Side-chain chemistry of a minibinder against a Rhodanobacteraceae DUF2188 protein

The site on this DUF2188 domain-containing protein from Rhodanobacteraceae posed a problem of mixed chemistry. A helix presented phenylalanines, the neighboring strands presented aliphatic side chains, and arginines and a glutamate lay among them. A binder had to cover the nonpolar surface while leaving those charges with water or a suitable partner.

The target sequence was: MPRHTIEYHIADMDGSWGIFREGVQIAARTDAADAIAFANFFADRETLIAAHPVRVSADVYLHRELRRMRNAA

The starting design, a 76-residue minibinder, was: SRRYLERRLRQLLRNRQALRNVAREADAIIEGRLRRASGGARRRIIGEQAPIRDLFRRLDEAVQREIAEARAALAA

Modelled complex:
């Protein structure tokens, strides 16, 4: 049975973080933590109702920002 | 416990509102793209919009079922 992993991707978009599902922008957030919470929320919800795998990915720059935010706490 | 179920119900109602808000946000983003597009690009964008609308509809239906279950548990 062919399976396709649905991707929620978070990318920098000139002063905001865009949230894209399969390449289609569905939201934007100004704060990196909000963008990640949003993407995870929808990915988790889609996982519950779908028979396909779902994953969340982000630009490399975002991962560095999150590590900085956690270390600065 | 009843207090736990009440908190869960409030969170589910907030989640449902968040889903509806995001559905409107996604539609606004895609409608903006449609206003700037013509010809084949418009057909492509309409094709992209339909699955997104269907997803949000199905997500809303799922959260509504959870809300109904929580309300039934509180009534028992």
């Amino acid at each position: 049975m062919p399976r396709h992993t649905i991707e929620y991707h978070i990318a920098d978009m000139d002063g905001s973080w865009g949230i894209f599902r399969e390449g289609v922008q569905i939201a934007a957030r100004t704060d990196a933590a909000d963008a990640i919470a949003f993407a995870n929320f929808f990915a988790d919800r889609e996982t519950l109702i779908a028979a396909h795998p779902v994953r969340v990915s982000a630009d490399v720059y975002l991962h560095r920002e999150l590590r900085r935010m956690r270390n600065a706490a | 416990s009843r207090r736990y179920l009440e908190r869960r119900l409030r969170q589910l109602l907030r989640n449902r509102q968040a889903l509806r808000n995001v559905a409107r946000e996604a539609d606004a983003i895609i409608e903006g793209r449609l206003r700037r597009a013509s010809g084949g690009a418009r057909r492509r964008i309409i094709g992209e919009q339909a699955p997104i609308r269907d997803l949000f509809r199905r997500l809303d239906e799922a959260v509504q079922r959870e809300i109904a279950e929580a309300r039934a548990a509180l009534a028992a």

All structures, and all verdicts on whether a mutation helped, hurt or left binding alone, were computed rather than measured.

The binder approached the site with two helices. On its first, Asn15, Leu19 and Val22 covered the target's Phe38, Phe41 and Phe42, while Glu25, Ala26 and Ile29 followed the target strand from Gln25 to Arg29. On its second, Glu48 and Ile52 met the target's Val24 and Ile26, and Leu55, Phe56, Leu59 and Glu66 lay mainly along the target helix. Each variant was made from and compared with the baseline, the best design up to that point.

Leu55Ser, in the binder's second helix, was predicted to impair binding severely. Leucine had rested against the target's Arg21 and Glu46, and with serine the binder could not be placed reliably. Charged side chains have hydrocarbon stems that a leucine can cover, and serine was probably too short and polar to do so.

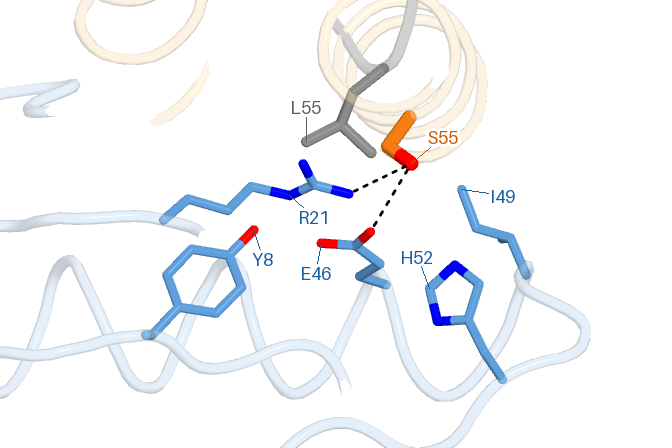
Leu55Ser is shown near target Tyr8, Arg21, Glu46 and Ile49, with the old side chain gray, the new one orange and the target's residues blue. Each close-up shows one of several predicted models, with close polar atoms joined by dashes; a bond that most other predictions lack is treated as absent in the text.

Leu59Ile, one turn along that helix, underperformed badly in silico. Leu59 had lain against the target's Arg45 and Ile49, and the variant had no dependable binding geometry. Isoleucine is the same size as leucine but branches closer to the backbone, which suggested that shape mattered here as well as hydrophobicity.

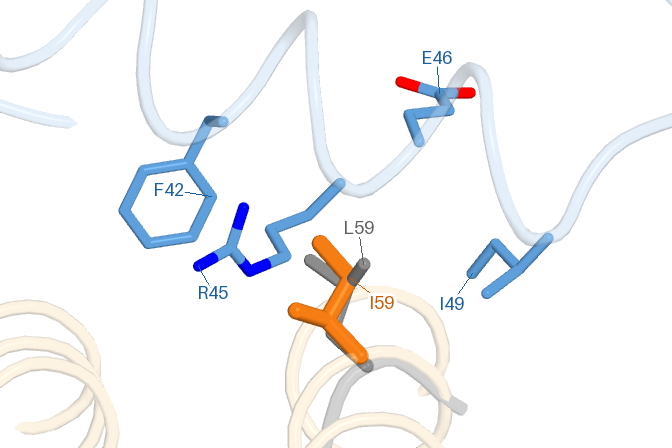
Leu59Ile is shown with target Phe42, Arg45, Glu46 and Ile49.

The variant combining Ala26Arg and Glu48Leu was expected to be a much weaker binder. Ala26 on the first helix had touched the target's Ile26, and Glu48 on the second had touched its Val24. No convincing complex emerged. Arginine may have been too bulky so close to the strand, although its effect could not be separated from that of the leucine.

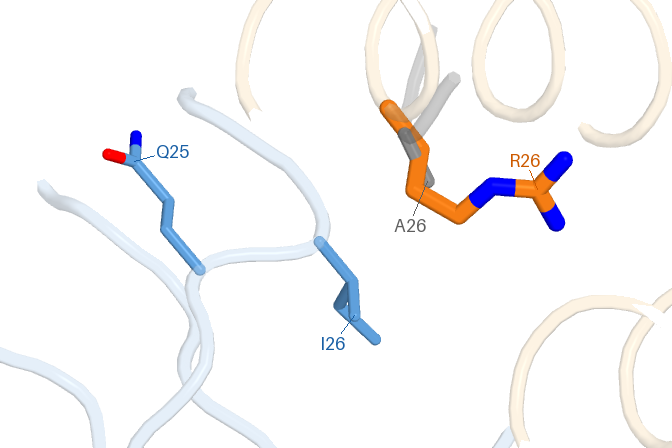
Ala26Arg appears beside target Gln25 and Ile26.

Leu19Ser with Glu25His, both in the first helix, was computed to be highly unfavorable. Leu19 had covered the target's Phe41 and Phe42. Glu25 had leaned on the target's Ala27, hydrogen-bonded to the backbone of Ala28 and formed a salt bridge with Arg29. The variant's placement was uncertain, plausibly because it gave up both nonpolar cover and a matching charge.

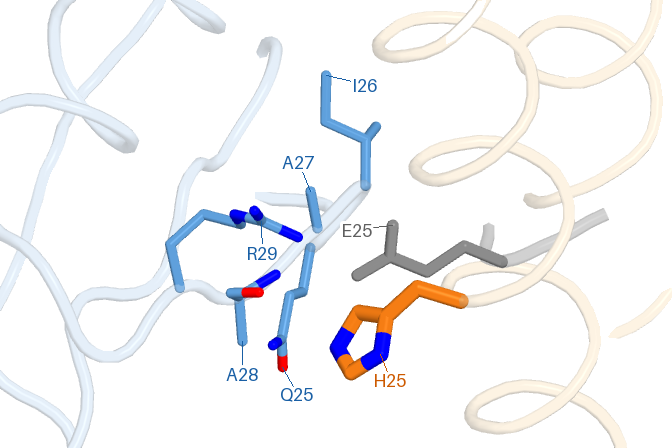
Glu25His is drawn against the target strand from Gln25 to Arg29.

Together, Asn15Ser and Leu55Lys were predicted to impair binding greatly. Asn15 had sat against the target's Phe41, and Leu55 against Arg21 and Glu46, but the new complex was too uncertain for contacts to be assigned. Lysine could in principle have paired with Glu46. Given the result for Leu55Ser, losing the leucine's compact nonpolar surface was a likely cause, though Ser15 may have contributed.

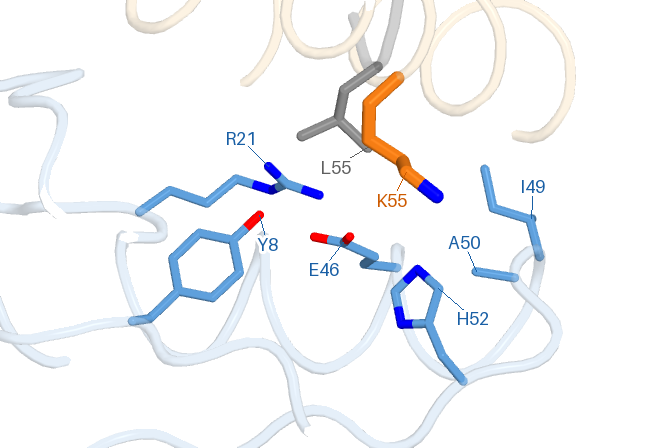
Leu55Lys is shown among target Tyr8, Arg21, Glu46 and Ile49.

Ser1Arg with Asn15Leu underperformed the baseline in silico. Position 1, in the binder's terminal loop, made no lasting target contact in either form, and Leu15 lay on the target's Phe41 as asparagine had. Elsewhere, the salt bridge from binder Glu66 to target Arg45 disappeared. That loss may have mattered, but it could not be traced to either mutation.

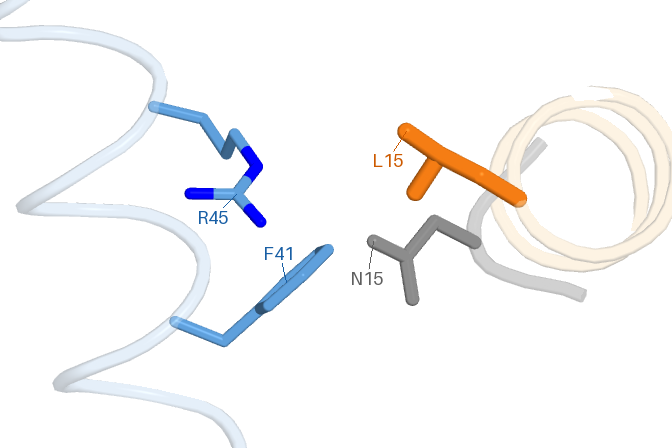
Asn15Leu appears with target Phe41 and Arg45.

A variant carrying Leu19Trp and Glu25Trp was expected to be a far weaker binder, and it found no well-defined position on the target. Tryptophan at 19 may have overfilled the space where leucine had met the target's Phe41 and Phe42. At 25, it offered no carboxylate for the target's Arg29 or the Ala28 backbone.

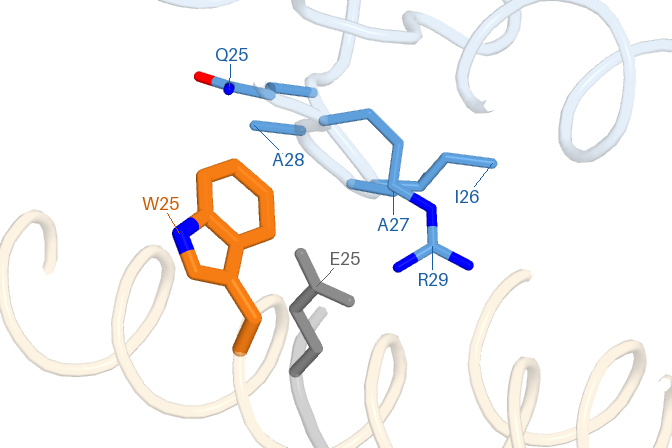
Glu25Trp is shown along target residues Gln25 to Arg29.

Leu55Glu was computed to be strongly unfavorable. No trustworthy arrangement replaced the one in which leucine had met the target's Arg21 and Glu46. Glutamate might have attracted the arginine, but it would also have approached a like charge. As with serine and lysine, a polar side chain seemed a poor substitute for nonpolar packing.

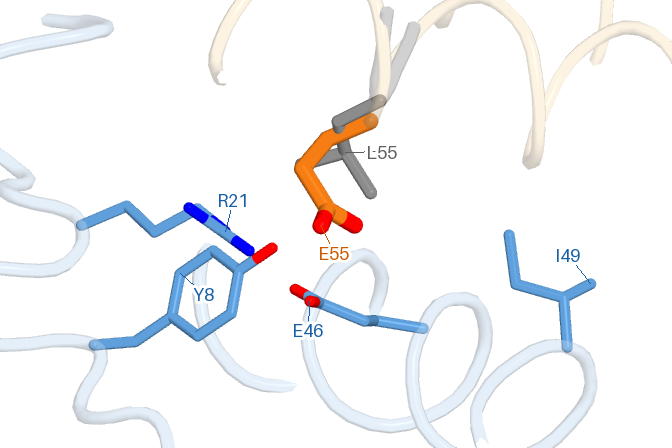
Leu55Glu is overlaid on the earlier design's pose, with target Tyr8, Arg21, Glu46 and Ile49.

Ile46Arg, in the second helix, was predicted to improve binding. Neither residue kept any steady contact with the target, so the interface did not explain the gain. Replacing a hydrophobic side chain outside the interface with a charged, helix-friendly one may have helped the binder itself. Arg46 was carried forward in the new baseline.

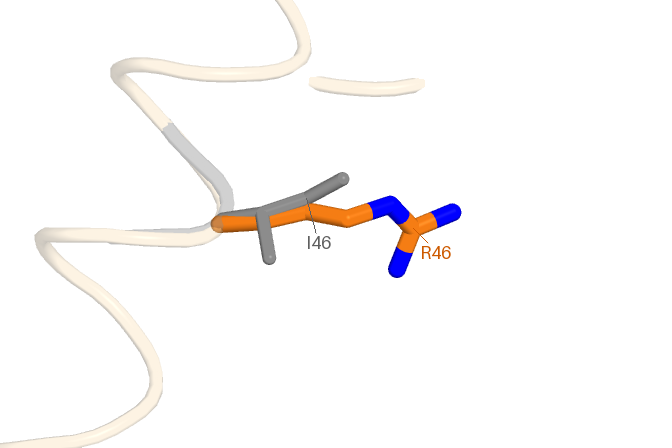
Ile46Arg is shown with no target residue close enough to draw.

Glu25Tyr paired with Glu48Ala underperformed that baseline by a wide margin in silico, leaving no reliable model of the complex. Tyrosine could not reproduce the salt bridge to the target's Arg29, and alanine had less reach toward Val24. Like histidine and tryptophan before it, tyrosine pointed to a need for the carboxylate at 25, although each had come with a second mutation.

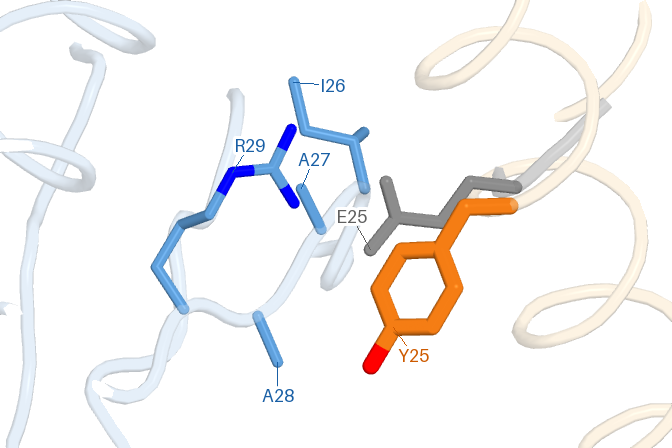
Glu25Tyr is drawn with target Ile26, Ala27, Ala28 and Arg29.

Asn15Asp with Pro51Val was computed to be favorable. Asp15 stayed on the target's Phe41. Val51 grazed the target's Arg21, where proline had made no steady contact, and binder Leu59 gained packing against target Glu46. Removing a proline may have regularized the second helix, and aspartate may have suited the nearby positive charge of target Arg45. Neither was tested alone, and both entered the baseline.

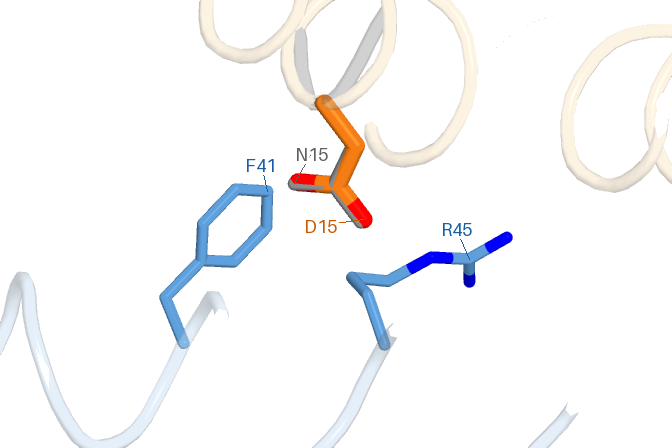
Asn15Asp is shown near target Phe41 and Arg45.

Ala18Arg, in the first helix, was predicted to leave binding about the same. Both side chains lay against the target's Phe41. The arginine's stem probably stood in for the alanine methyl while its charge added little, and the baseline kept Ala18.

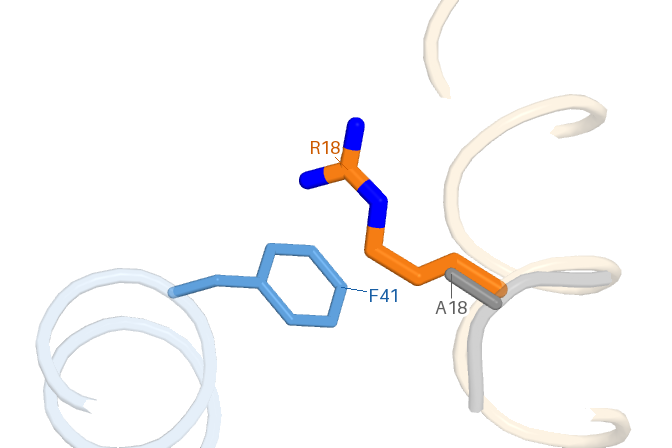
Ala18Arg appears next to target Phe41.

With Leu55Tyr, the design was expected to be a much weaker binder. Tyrosine retained contact with the target's Arg21 and Glu46 and added a hydrogen bond to its Tyr8, while binder Asp15 gained a salt bridge to target Arg45. However, binder Val63 lost its contact with Arg45, and binder Arg58 came close to the like-charged Arg21. The larger ring may have shifted the interface at a cost that the new polar bonds could not repay.

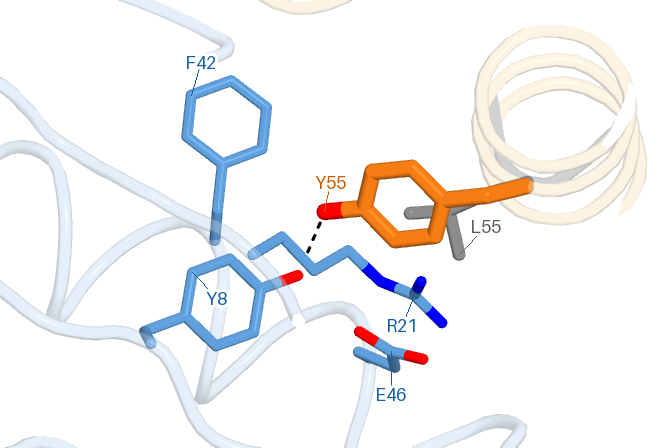
Leu55Tyr is shown with target Tyr8, Arg21, Phe42 and Glu46.

Phe56Pro was computed to be very unfavorable. The phenylalanine had met the ring of the target's Phe42, and the variant had no credible bound position. Proline removed that aromatic surface and, lacking a backbone amide hydrogen, probably also distorted the second helix.

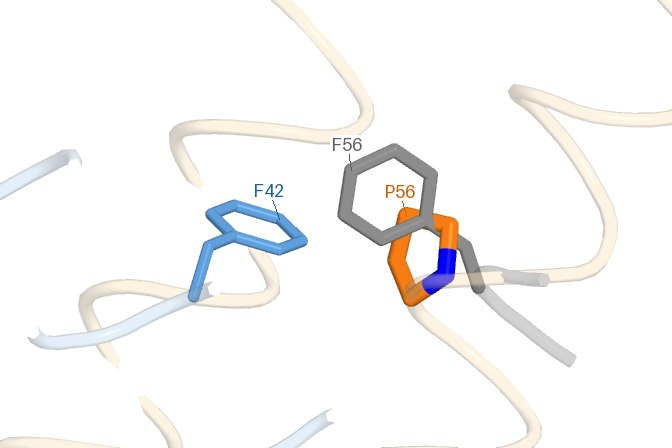
Phe56Pro is drawn opposite target Phe42.

Asp60Met performed on a par with the baseline in silico. Neither side chain at this second-helix position engaged the target consistently, so the added nonpolar surface apparently had nothing to cover. Asp60 was retained.

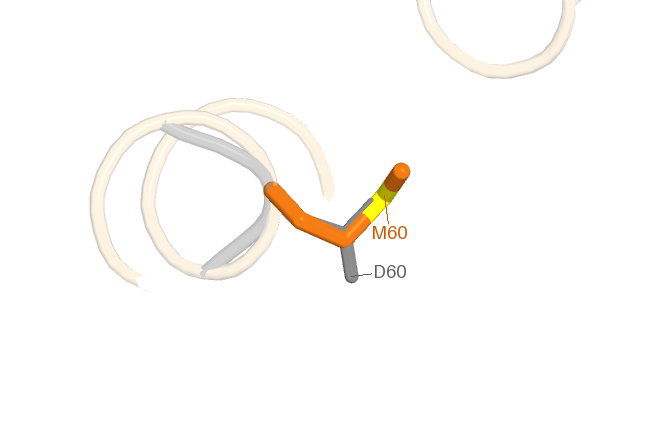
Asp60Met is shown without target residues, as none lay close enough.

Ile52Leu was computed to be roughly neutral. Leucine took over isoleucine's contact with the target's Ile26, while binder Ile30 lost its contact with target Val24. This position seemed more tolerant of altered branching than position 59 had been, and the baseline kept Ile52.

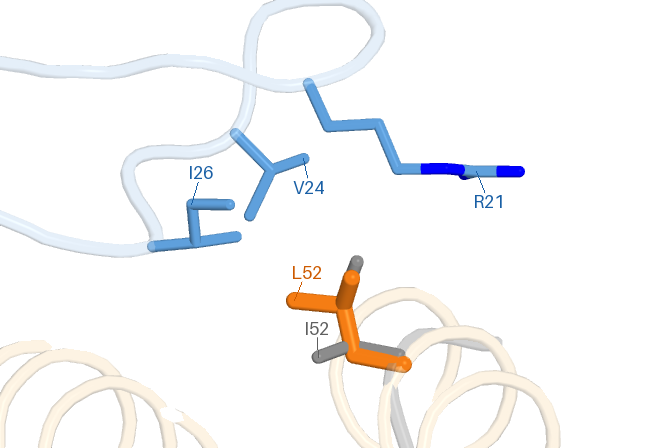
Ile52Leu appears with target Arg21, Val24 and Ile26.

Leu19Ile with Val22Gly outperformed the baseline in silico. Ile19 covered the target's Phe41 and Phe42, as leucine had. Val22 had packed against the target's Phe38 and Phe42, whereas glycine only brushed Ile26 and Phe42. These contacts did not account for the gain. Less bulk may have let the first helix settle more comfortably, but neither mutation could be credited alone. Both were kept.

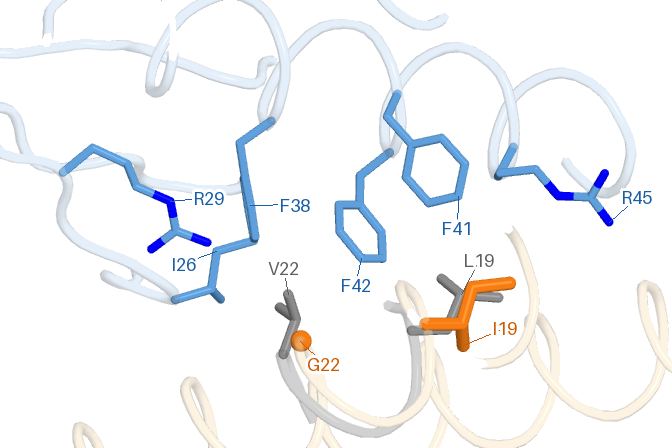
Leu19Ile and Val22Gly are shown with target Ile26, Phe38, Phe41 and Phe42.

That variant was the best overall. It carried Asn15Asp, Leu19Ile, Val22Gly, Ile46Arg and Pro51Val, had a confidently modelled interface, and was expected to be a far stronger binder than the starting design.

Its sequence was: SRRYLERRLRQLLRDRQAIRNGAREADAIIEGRLRRASGGARRRIRGEQAVIRDLFRRLDEAVQREIAEARAALAA

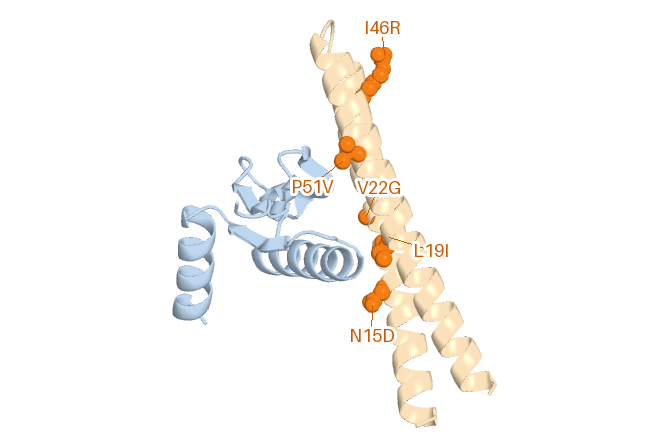
The whole final complex is shown with the target pale blue, the binder pale orange and the side chains that differ from the start as orange spheres.

The predictions favored a closely fitted nonpolar core. The clearest preferences were for leucine at binder position 55, against target Arg21 and Glu46, and at 59, against Phe42, Arg45, Glu46 and Ile49. The target's Phe41 and Phe42 were well served by a medium aliphatic residue at 19, supported by Asp15, Ala18 and Phe56, with glycine at 22 favored alongside Ile19. Binder Ala26, Ile29, Ile30, Glu48 and Ile52 lined the target strand, with a backbone hydrogen bond joining Ala26 to target Ile26. Around this core, the best design paired Glu25 with target Arg29 and Glu66 with target Arg45. Away from the interface, arginine was preferred to isoleucine at 46.

The predictions argued against small polar, charged or aromatic residues at 55, isoleucine at 59 and proline at 56. Less firmly, because the mutations came in pairs, they also disfavored proline at 51, serine or tryptophan at 19, arginine at 26, and the loss of glutamate at 25 or 48.